An aspartate sits on a loop of the potassium binding protein Kbp, offering a partner both a negative charge and a backbone to hydrogen-bond with. Kbp is our target, and we approach it with an 82-residue minibinder. Every structure and every change in binding here is a prediction, not a measurement.

Here is the target: MGLFNFIKNAGAKIFGAGKETKHETVKVEGEKDQKEREENKRAARKLEETIRDLNLHVEGLRIEIEGAMATIWGKAENQSTREKVILVVGNVEGIAQVDDNMEVENKEPEAVFHTVETGDTLSKIAKEHYGNANKYHEIFEANKPMLKDPDKIYPGQVLRIPAQKQ

And here is our starting binder: MSEEEIYEAIRNALVSYYNQLGDPEEALKAFKEFLKEDPELGKVADKLINRGLTVEEFKKLVEAARKYKGNPEEFKKVLESL

The predicted pose of the binder on its target:
Amino acid sequence: MGLFNFIKNAGAKIFGAGKETKHETVKVEGEKDQKEREENKRAARKLEETIRDLNLHVEGLRIEIEGAMATIWGKAENQSTREKVILVVGNVEGIAQVDDNMEVENKEPEAVFHTVETGDTLSKIAKEHYGNANKYHEIFEANKPMLKDPDKIYPGQVLRIPAQKQ
Amino acid sequence: MSEEEIYEAIRNALVSYYNQLGDPEEALKAFKEFLKEDPELGKVADKLINRGLTVEEFKKLVEAARKYKGNPEEFKKVLESL
Repeated sequence: MGLFNFIKNAGAKIFGAGKETKHETVKVEGEKDQKEREENKRAARKLEETIRDLNLHVEGLRIEIEGAMATIWGKAENQSTREKVILVVGNVEGIAQVDDNMEVENKEPEAVFHTVETGDTLSKIAKEHYGNANKYHEIFEANKPMLKDPDKIYPGQVLRIPAQKQ
Repeated sequence: MSEEEIYEAIRNALVSYYNQLGDPEEALKAFKEFLKEDPELGKVADKLINRGLTVEEFKKLVEAARKYKGNPEEFKKVLESL
């Protein structure tokens, strides 16, 4: 369980948690608020479908979106699956935070999540994290299928950098 | 790193900077700085660091790097022919 930040780069909009203020409400919600809630439900269901289509197996997967936060429940098949689900959800435009409430049977060393900055390449990131620029192949594989080409990463993307095996 | 691994890392950085930056001159500058900061890569590409590449030459090198993805020996030949 944990909270993950997906704040976009300098050119990205920073979404607050929506309006902090809950005005005192009449018992009937406004049409605008209900429409936003329905849109968030559809977005959550679409994400659940996308995760399944990517063969990321999470038993009892449930996603809820409120404002710029997405909350995730379920039992992920393994740590890699848990991390990939977080990335799929968190890299969606408009999501600034992911609240991960998933379980994993066998806990393993967690990957570092790295937000791509201007001037980053997978080779540079691999050099910084592993001391070996050619290990960029490991980063590329760890981010499939979200990444399709090791030569195409862009500022604002969040990547997982897996821990080195011992 | 093996020689093949070095050329493949150089290829990845070269194409990546070109893809990311909208100004080819800035991409070339970023690529040269990347090479300077890594002694193993810099040794292999010392000519590129010290030689003034034109933007046109840089673009041709990017084309070769895309063509020879996964073929570090062929990419090496192009790099050394400059």

That aspartate is the target's Asp151. The binder's first helix runs past it, from target Asn134 and Tyr136 at one end to Gly119 at the other. The binder's second helix and the loop after it reach target Lys124 and Lys127.

We begin in the first helix. In the p.Arg11Lys mutant, predicted recognition of the target is far poorer than in the starting design. The binder's Arg11 forms a salt bridge with target Asp151, and with lysine the binder cannot be placed reliably. The charge is the same, so arginine's reach and broad hydrogen-bonding tip probably matter.

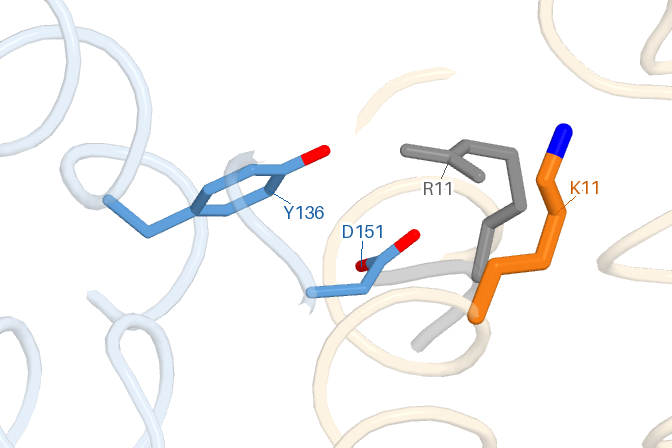
Here is p.Arg11Lys, with the old side chain gray, the new one orange, and target Tyr136 and Asp151 blue. Dashes in these pictures mark polar contacts in a single prediction; the text goes by what most predictions agree on, which may be fewer bonds.

The modeled complex suggests that p.Phe34Ala greatly loosens binding compared with the start. From the binder's second helix, Phe34 rests against target Ser123 and Lys124. Alanine removes the ring, plausibly leaving that surface uncovered, and no convincing arrangement emerges.

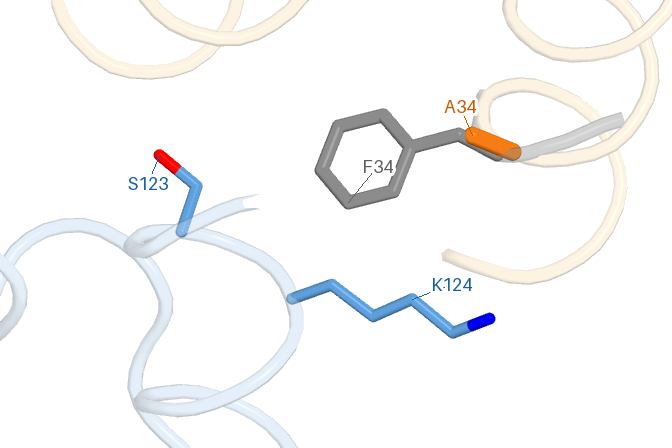
We see p.Phe34Ala, overlaid on the earlier pose, beside target Ser123 and Lys124.

What p.Glu8Lys produces is much weaker predicted binding. Glu8, in the binder's first helix, hydrogen-bonds to target Tyr136. Lysine reverses the charge and cannot accept a hydrogen bond at its tip, either of which could explain why the docking becomes uncertain.

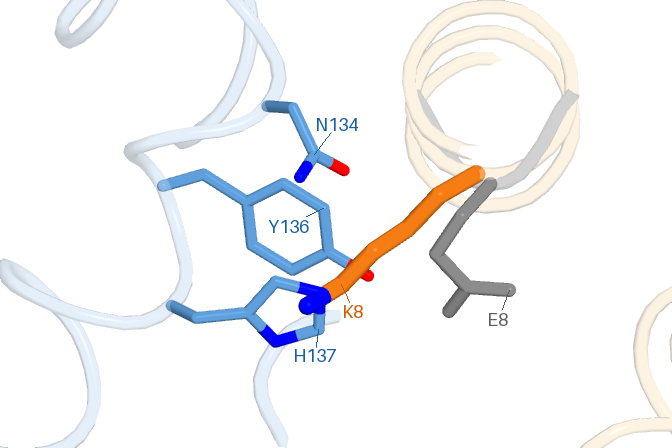
This is p.Glu8Lys, overlaid on the earlier pose, with target Asn134, Tyr136 and His137.

Introducing p.Met1Asn and p.Ala9Arg together sharply decreases the binder's computed affinity. Its terminal Met1 touches target Asn132 and Asn134, while its helical Ala9 meets target Ala133 and makes a backbone hydrogen bond to Ser123. The mutant has no dependable placement. Arginine may be too bulky here, but we cannot separate the substitutions.

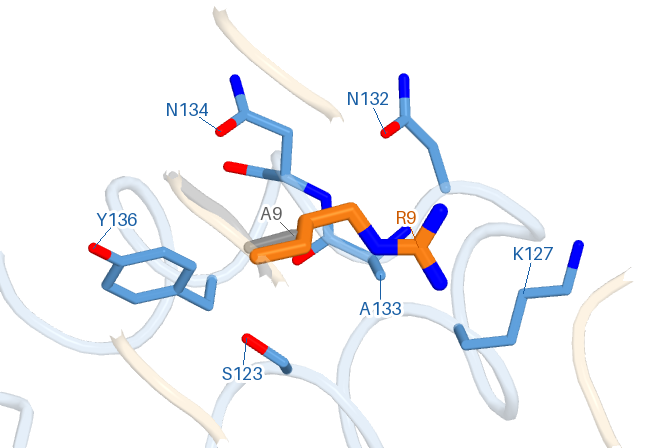
Target Ser123, Ala133, Asn134 and Tyr136 surround p.Ala9Arg, overlaid on the earlier pose.

The substitution p.Asp38Asn is likely to be very detrimental to binding. The binder's loop residue Asp38 lies against target Lys127 and forms a salt bridge with it. Asparagine has nearly the same shape, yet the complex becomes ill-defined, which points to the missing charge.

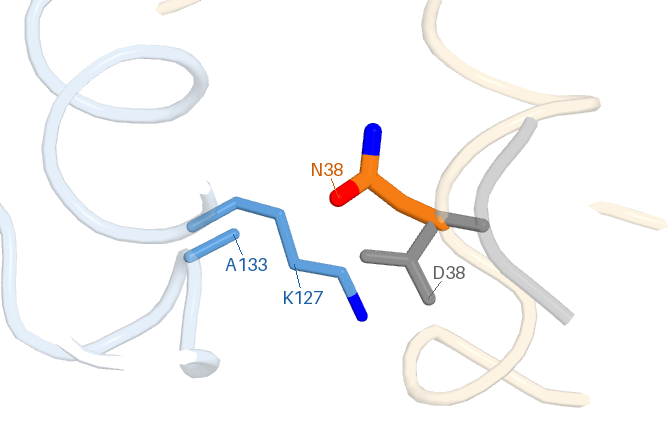
Here p.Asp38Asn appears with target Lys127 and Ala133.

When p.Glu5Ala and p.Asp38Val are introduced into the starting design, modeled binding is greatly weakened. The binder gives up the first-helix glutamate that touches target Asn134 and the aspartate that pairs with target Lys127, and it finds no clear position. Losing the salt bridge could be enough, though either substitution may contribute.

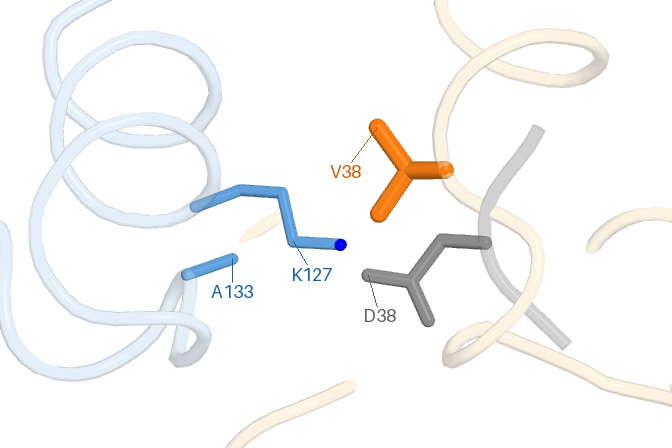
This view shows p.Asp38Val near target Lys127 and Ala133.

In the p.Asn12His mutant, predicted recognition is about equal to that of the start. Asn12, midway along the binder's first helix, hydrogen-bonds to target Ser123, Asp151 and the backbone of Pro150. Histidine keeps bonds to Asp151 and the Ser123 backbone, but merely leans on Pro150. Elsewhere, binder Gln20 gains a bond to the target's Gly119 backbone, while binder Ala9 loses its contacts. The trades seem to cancel, and we keep the starting design.

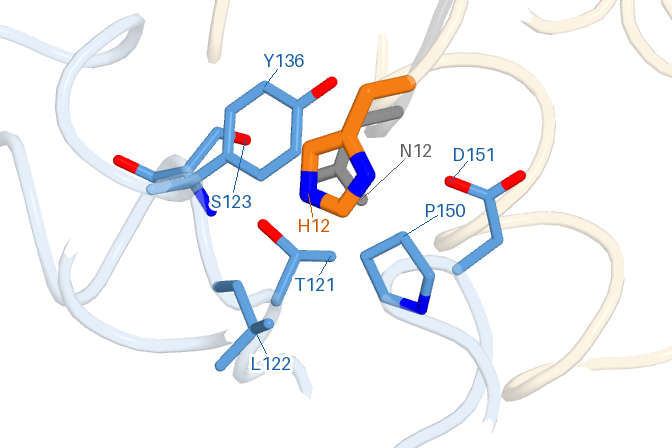
We see p.Asn12His among target Ser123, Tyr136, Pro150 and Asp151.

Modeling suggests that p.Tyr17His loosens binding. Further along the same helix, binder Tyr17 covers target Gly119 and Thr121 and hydrogen-bonds to the Gly119 backbone. With the smaller ring, this binder's placement is too uncertain for contacts to tell us why.

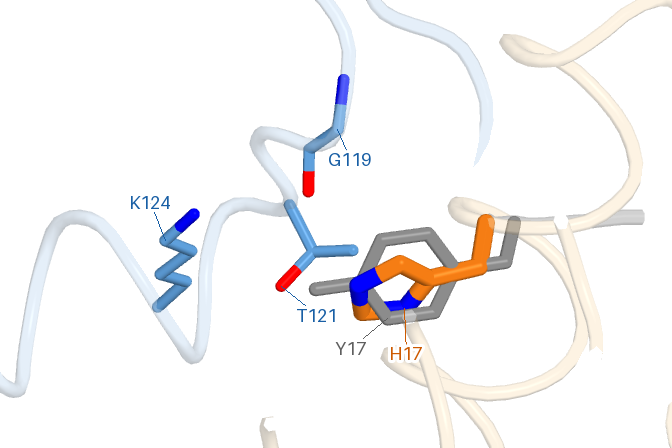
Here is p.Tyr17His beside target Gly119, Thr121 and Lys124.

What p.Ala9Val produces is tighter predicted binding. The binder's alanine touches target Ala133 and bonds through its backbone to Ser123. Valine gives up that bond but nestles against target Ala133, Asn134 and Tyr136, and binder Glu5 gains a hydrogen bond to that asparagine. A compact hydrophobic branch seems to fill the space better than a methyl group. This becomes the best design so far, and we build on it.

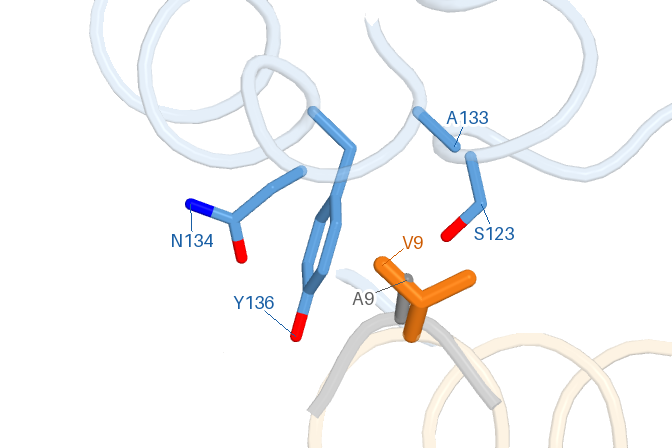
Target Ser123, Ala133, Asn134 and Tyr136 frame p.Ala9Val.

Introducing p.Ser16Tyr decreases the expected affinity. Ser16, in the binder's first helix, sits against target Thr121. The tyrosine instead meets target Phe15, Pro145 and Met146, with the whole binder docked differently. Presumably the original position has no room for a large ring.

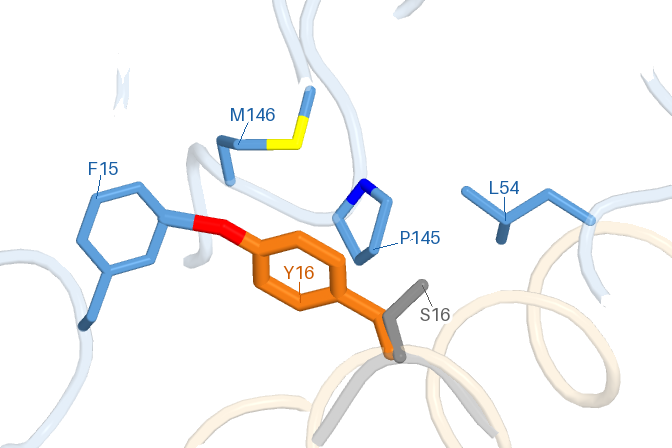
This is p.Ser16Tyr, with the old binder overlaid on the new pose, near target Phe15, Pro145 and Met146.

Relative to the best design so far, p.Ala13Arg is predicted to be highly detrimental to binding. The binder's Ala13 only grazes target Thr121, so there is little contact to lose, yet arginine leaves no trustworthy complex. A long, charged side chain may crowd this face of the helix.

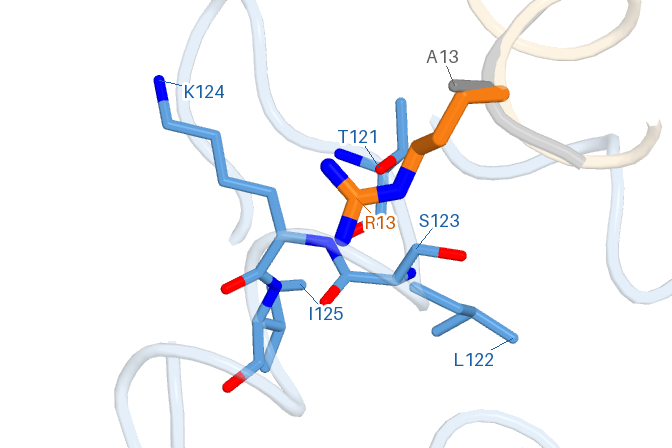
We see p.Ala13Arg, overlaid on the earlier pose, along target Thr121 through Ile125.

When p.Asn12Gln is introduced, computed binding is weakened. Glutamine retains the asparagine's hydrogen bonds to target Ser123 and Pro150, but touches Asp151 without bonding to it. Target Tyr136 also loses hydrogen bonds with the binder's Arg11 and Glu8 backbone. The extra methylene may put the amide out of register.

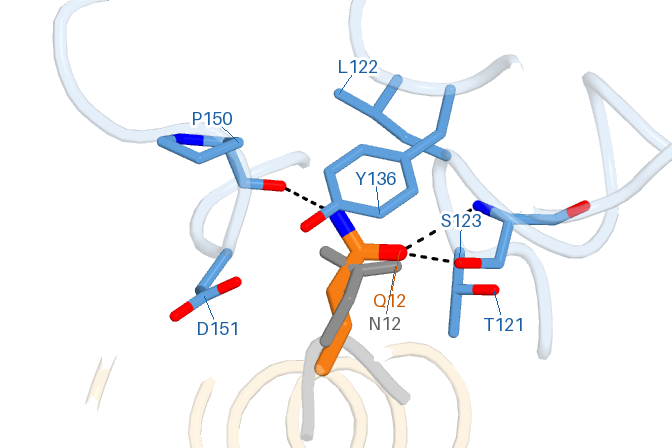
Here p.Asn12Gln lies among target Ser123, Tyr136, Pro150 and Asp151.

In the p.Arg11His mutant, predicted recognition is poorer than in the best design so far. There, binder Arg11 hydrogen-bonds to target Tyr136 as well as pairing with Asp151. Histidine, shorter and mostly uncharged, scarcely reaches the aspartate. Together with the lysine result, this suggests that both charge and geometry count.

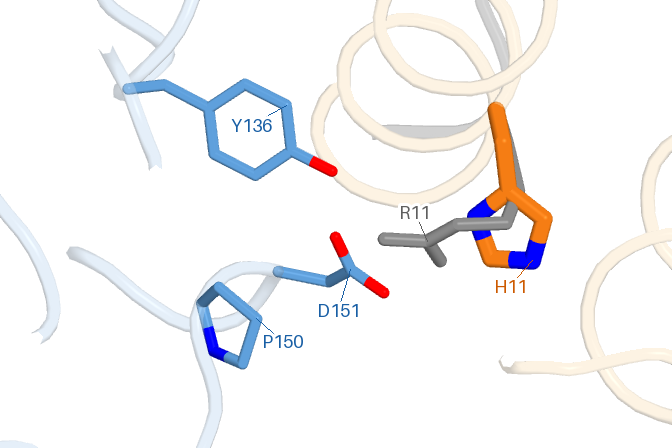
This view shows p.Arg11His with target Tyr136, Pro150 and Asp151.

The modeled complex suggests that p.Asn12His, now made alongside binder Val9, tightens binding. Histidine again bonds to target Asp151 and the Ser123 backbone, lays its ring against Ser123 and Tyr136, and gives up the bond to Pro150. Binder Ser16 now touches target Asp151, and binder Gln20 bonds to the target's Gly119 backbone. Why does the result differ from before? Perhaps valine holds its place where alanine lost contact. We carry both Val9 and His12 forward.

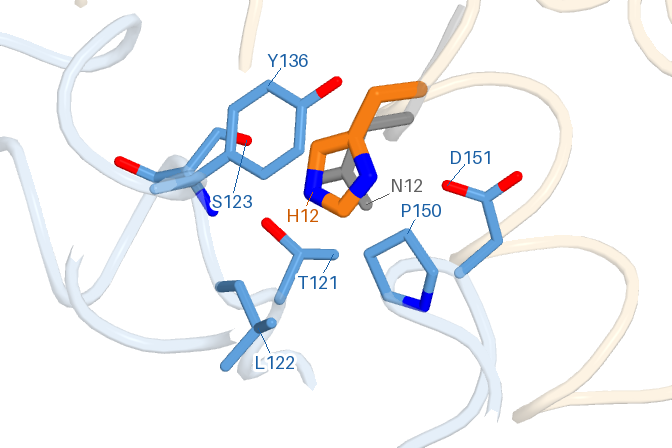
Target Leu122, Ser123, Tyr136 and Asp151 surround p.Asn12His.

What p.Ser16Thr and p.Tyr17His produce together is tighter modeled binding. Binder Thr16 keeps the serine's contacts with target Thr121 and Asp151 and adds a hydrogen bond to the Asp151 backbone. Binder His17 does what tyrosine did at target Gly119 and Thr121. Meanwhile, binder His12 gains a bond to the target's Leu122 backbone, and binder Glu37 forms a salt bridge with target Lys124. Threonine's methyl group may help orient its hydroxyl, but this mutant alone cannot assign the credit. We keep both substitutions.

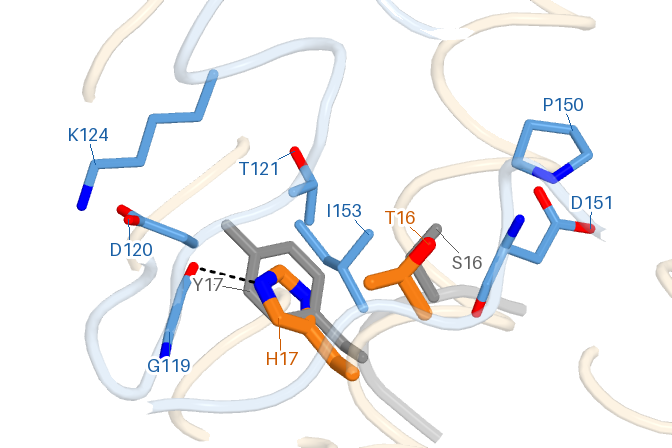
Here are p.Ser16Thr and p.Tyr17His with target Gly119, Thr121, Lys124 and Asp151.

Introducing p.Gln20Thr sharply decreases predicted affinity. Near the end of the binder's first helix, Gln20 hydrogen-bonds to the backbones of target Gly119, Asp120 and Ile153, spanning separate loops. Of these bonds, threonine keeps only that to Asp120. It seems too short to bridge the gap, and new contacts from binder Leu21 to target Thr118 and Gly119 do not compensate.

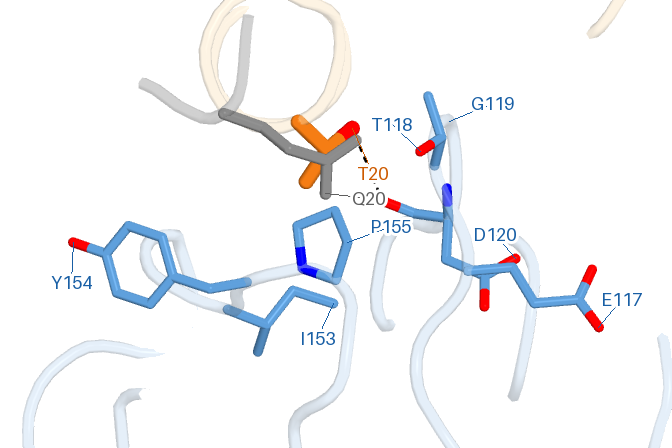
We see p.Gln20Thr beside target Gly119, Asp120, Ile153 and Pro155.

The pair p.Val9Ala and p.Thr16Ser is expected to be very detrimental to binding. Each restores a smaller starting residue. Binder Ala9 only brushes target Asn134 and Tyr136, and binder Ser16 keeps target Thr121 but lets go of Asp151. The binder's Glu5 and Glu8 also lose their hydrogen bonds to the target. The helix appears less well seated, though we cannot divide the loss between the substitutions.

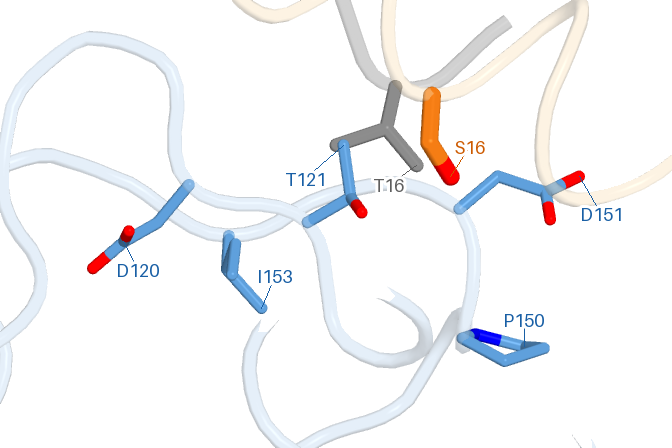
This is p.Thr16Ser near target Thr121, Asp151 and Ile153.

When p.His17Tyr is introduced into the best design so far, predicted binding is essentially unchanged. Either ring covers target Gly119 and Thr121 and bonds to the Gly119 backbone, although with tyrosine, binder Val9 loses touch with target Tyr136 and binder Thr16 loses its bond to target Asp151. Since histidine is dispensable here and was unfavorable in the starting design, threonine probably supplied the gain when they arrived together. We stay with His17.

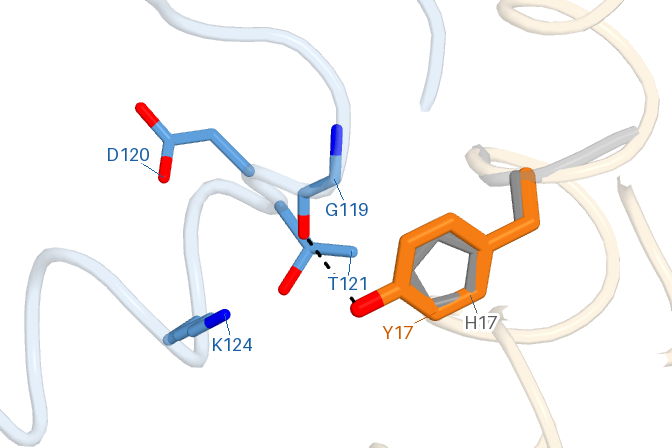
Here p.His17Tyr appears with target Gly119, Asp120, Thr121 and Lys124.

The best design overall therefore carries p.Ala9Val, p.Asn12His, p.Ser16Thr and p.Tyr17His. It is predicted to bind far better than the start, with a confidently modeled interface.

Here is its sequence: MSEEEIYEVIRHALVTHYNQLGDPEEALKAFKEFLKEDPELGKVADKLINRGLTVEEFKKLVEAARKYKGNPEEFKKVLESL

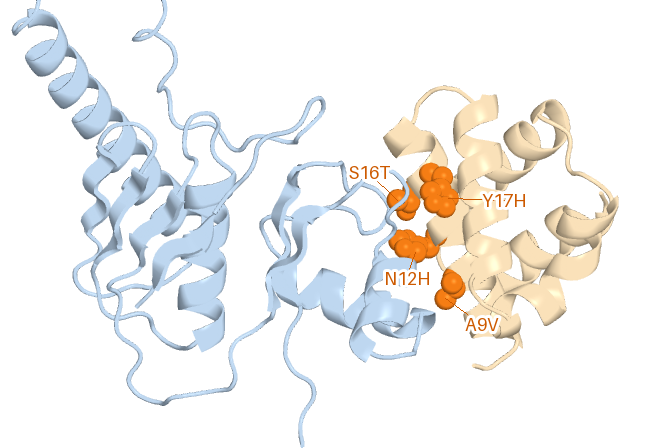
The whole final complex shows the target in pale blue and the binder in pale orange, with side chains that differ from the start as orange spheres.

So what does Kbp want from a binder? The predictions favor a helix that lies closely along its loops and hydrogen-bonds to their backbones. Around target Asp151, they favor the binder's arginine at 11, histidine at 12 once valine is at 9, and probably threonine at 16. That valine gives a compact hydrophobic fit against target Ala133, Asn134 and Tyr136. Binder position 20 does best with glutamine's long amide, while 17 accepts histidine or tyrosine in the final setting. At the edges, the binder should keep Glu8 for target Tyr136, the Phe34 ring for target Lys124, and a negative charge at 38 for target Lys127.

The predictions disfavor large side chains at binder positions 13 and 16, and possibly at 9, as well as trimming 9 and 16 together. They also warn us against assuming that a similar residue will do: lysine at 11, glutamine at 12 and asparagine at 38 all look conservative, and all weaken modeled binding.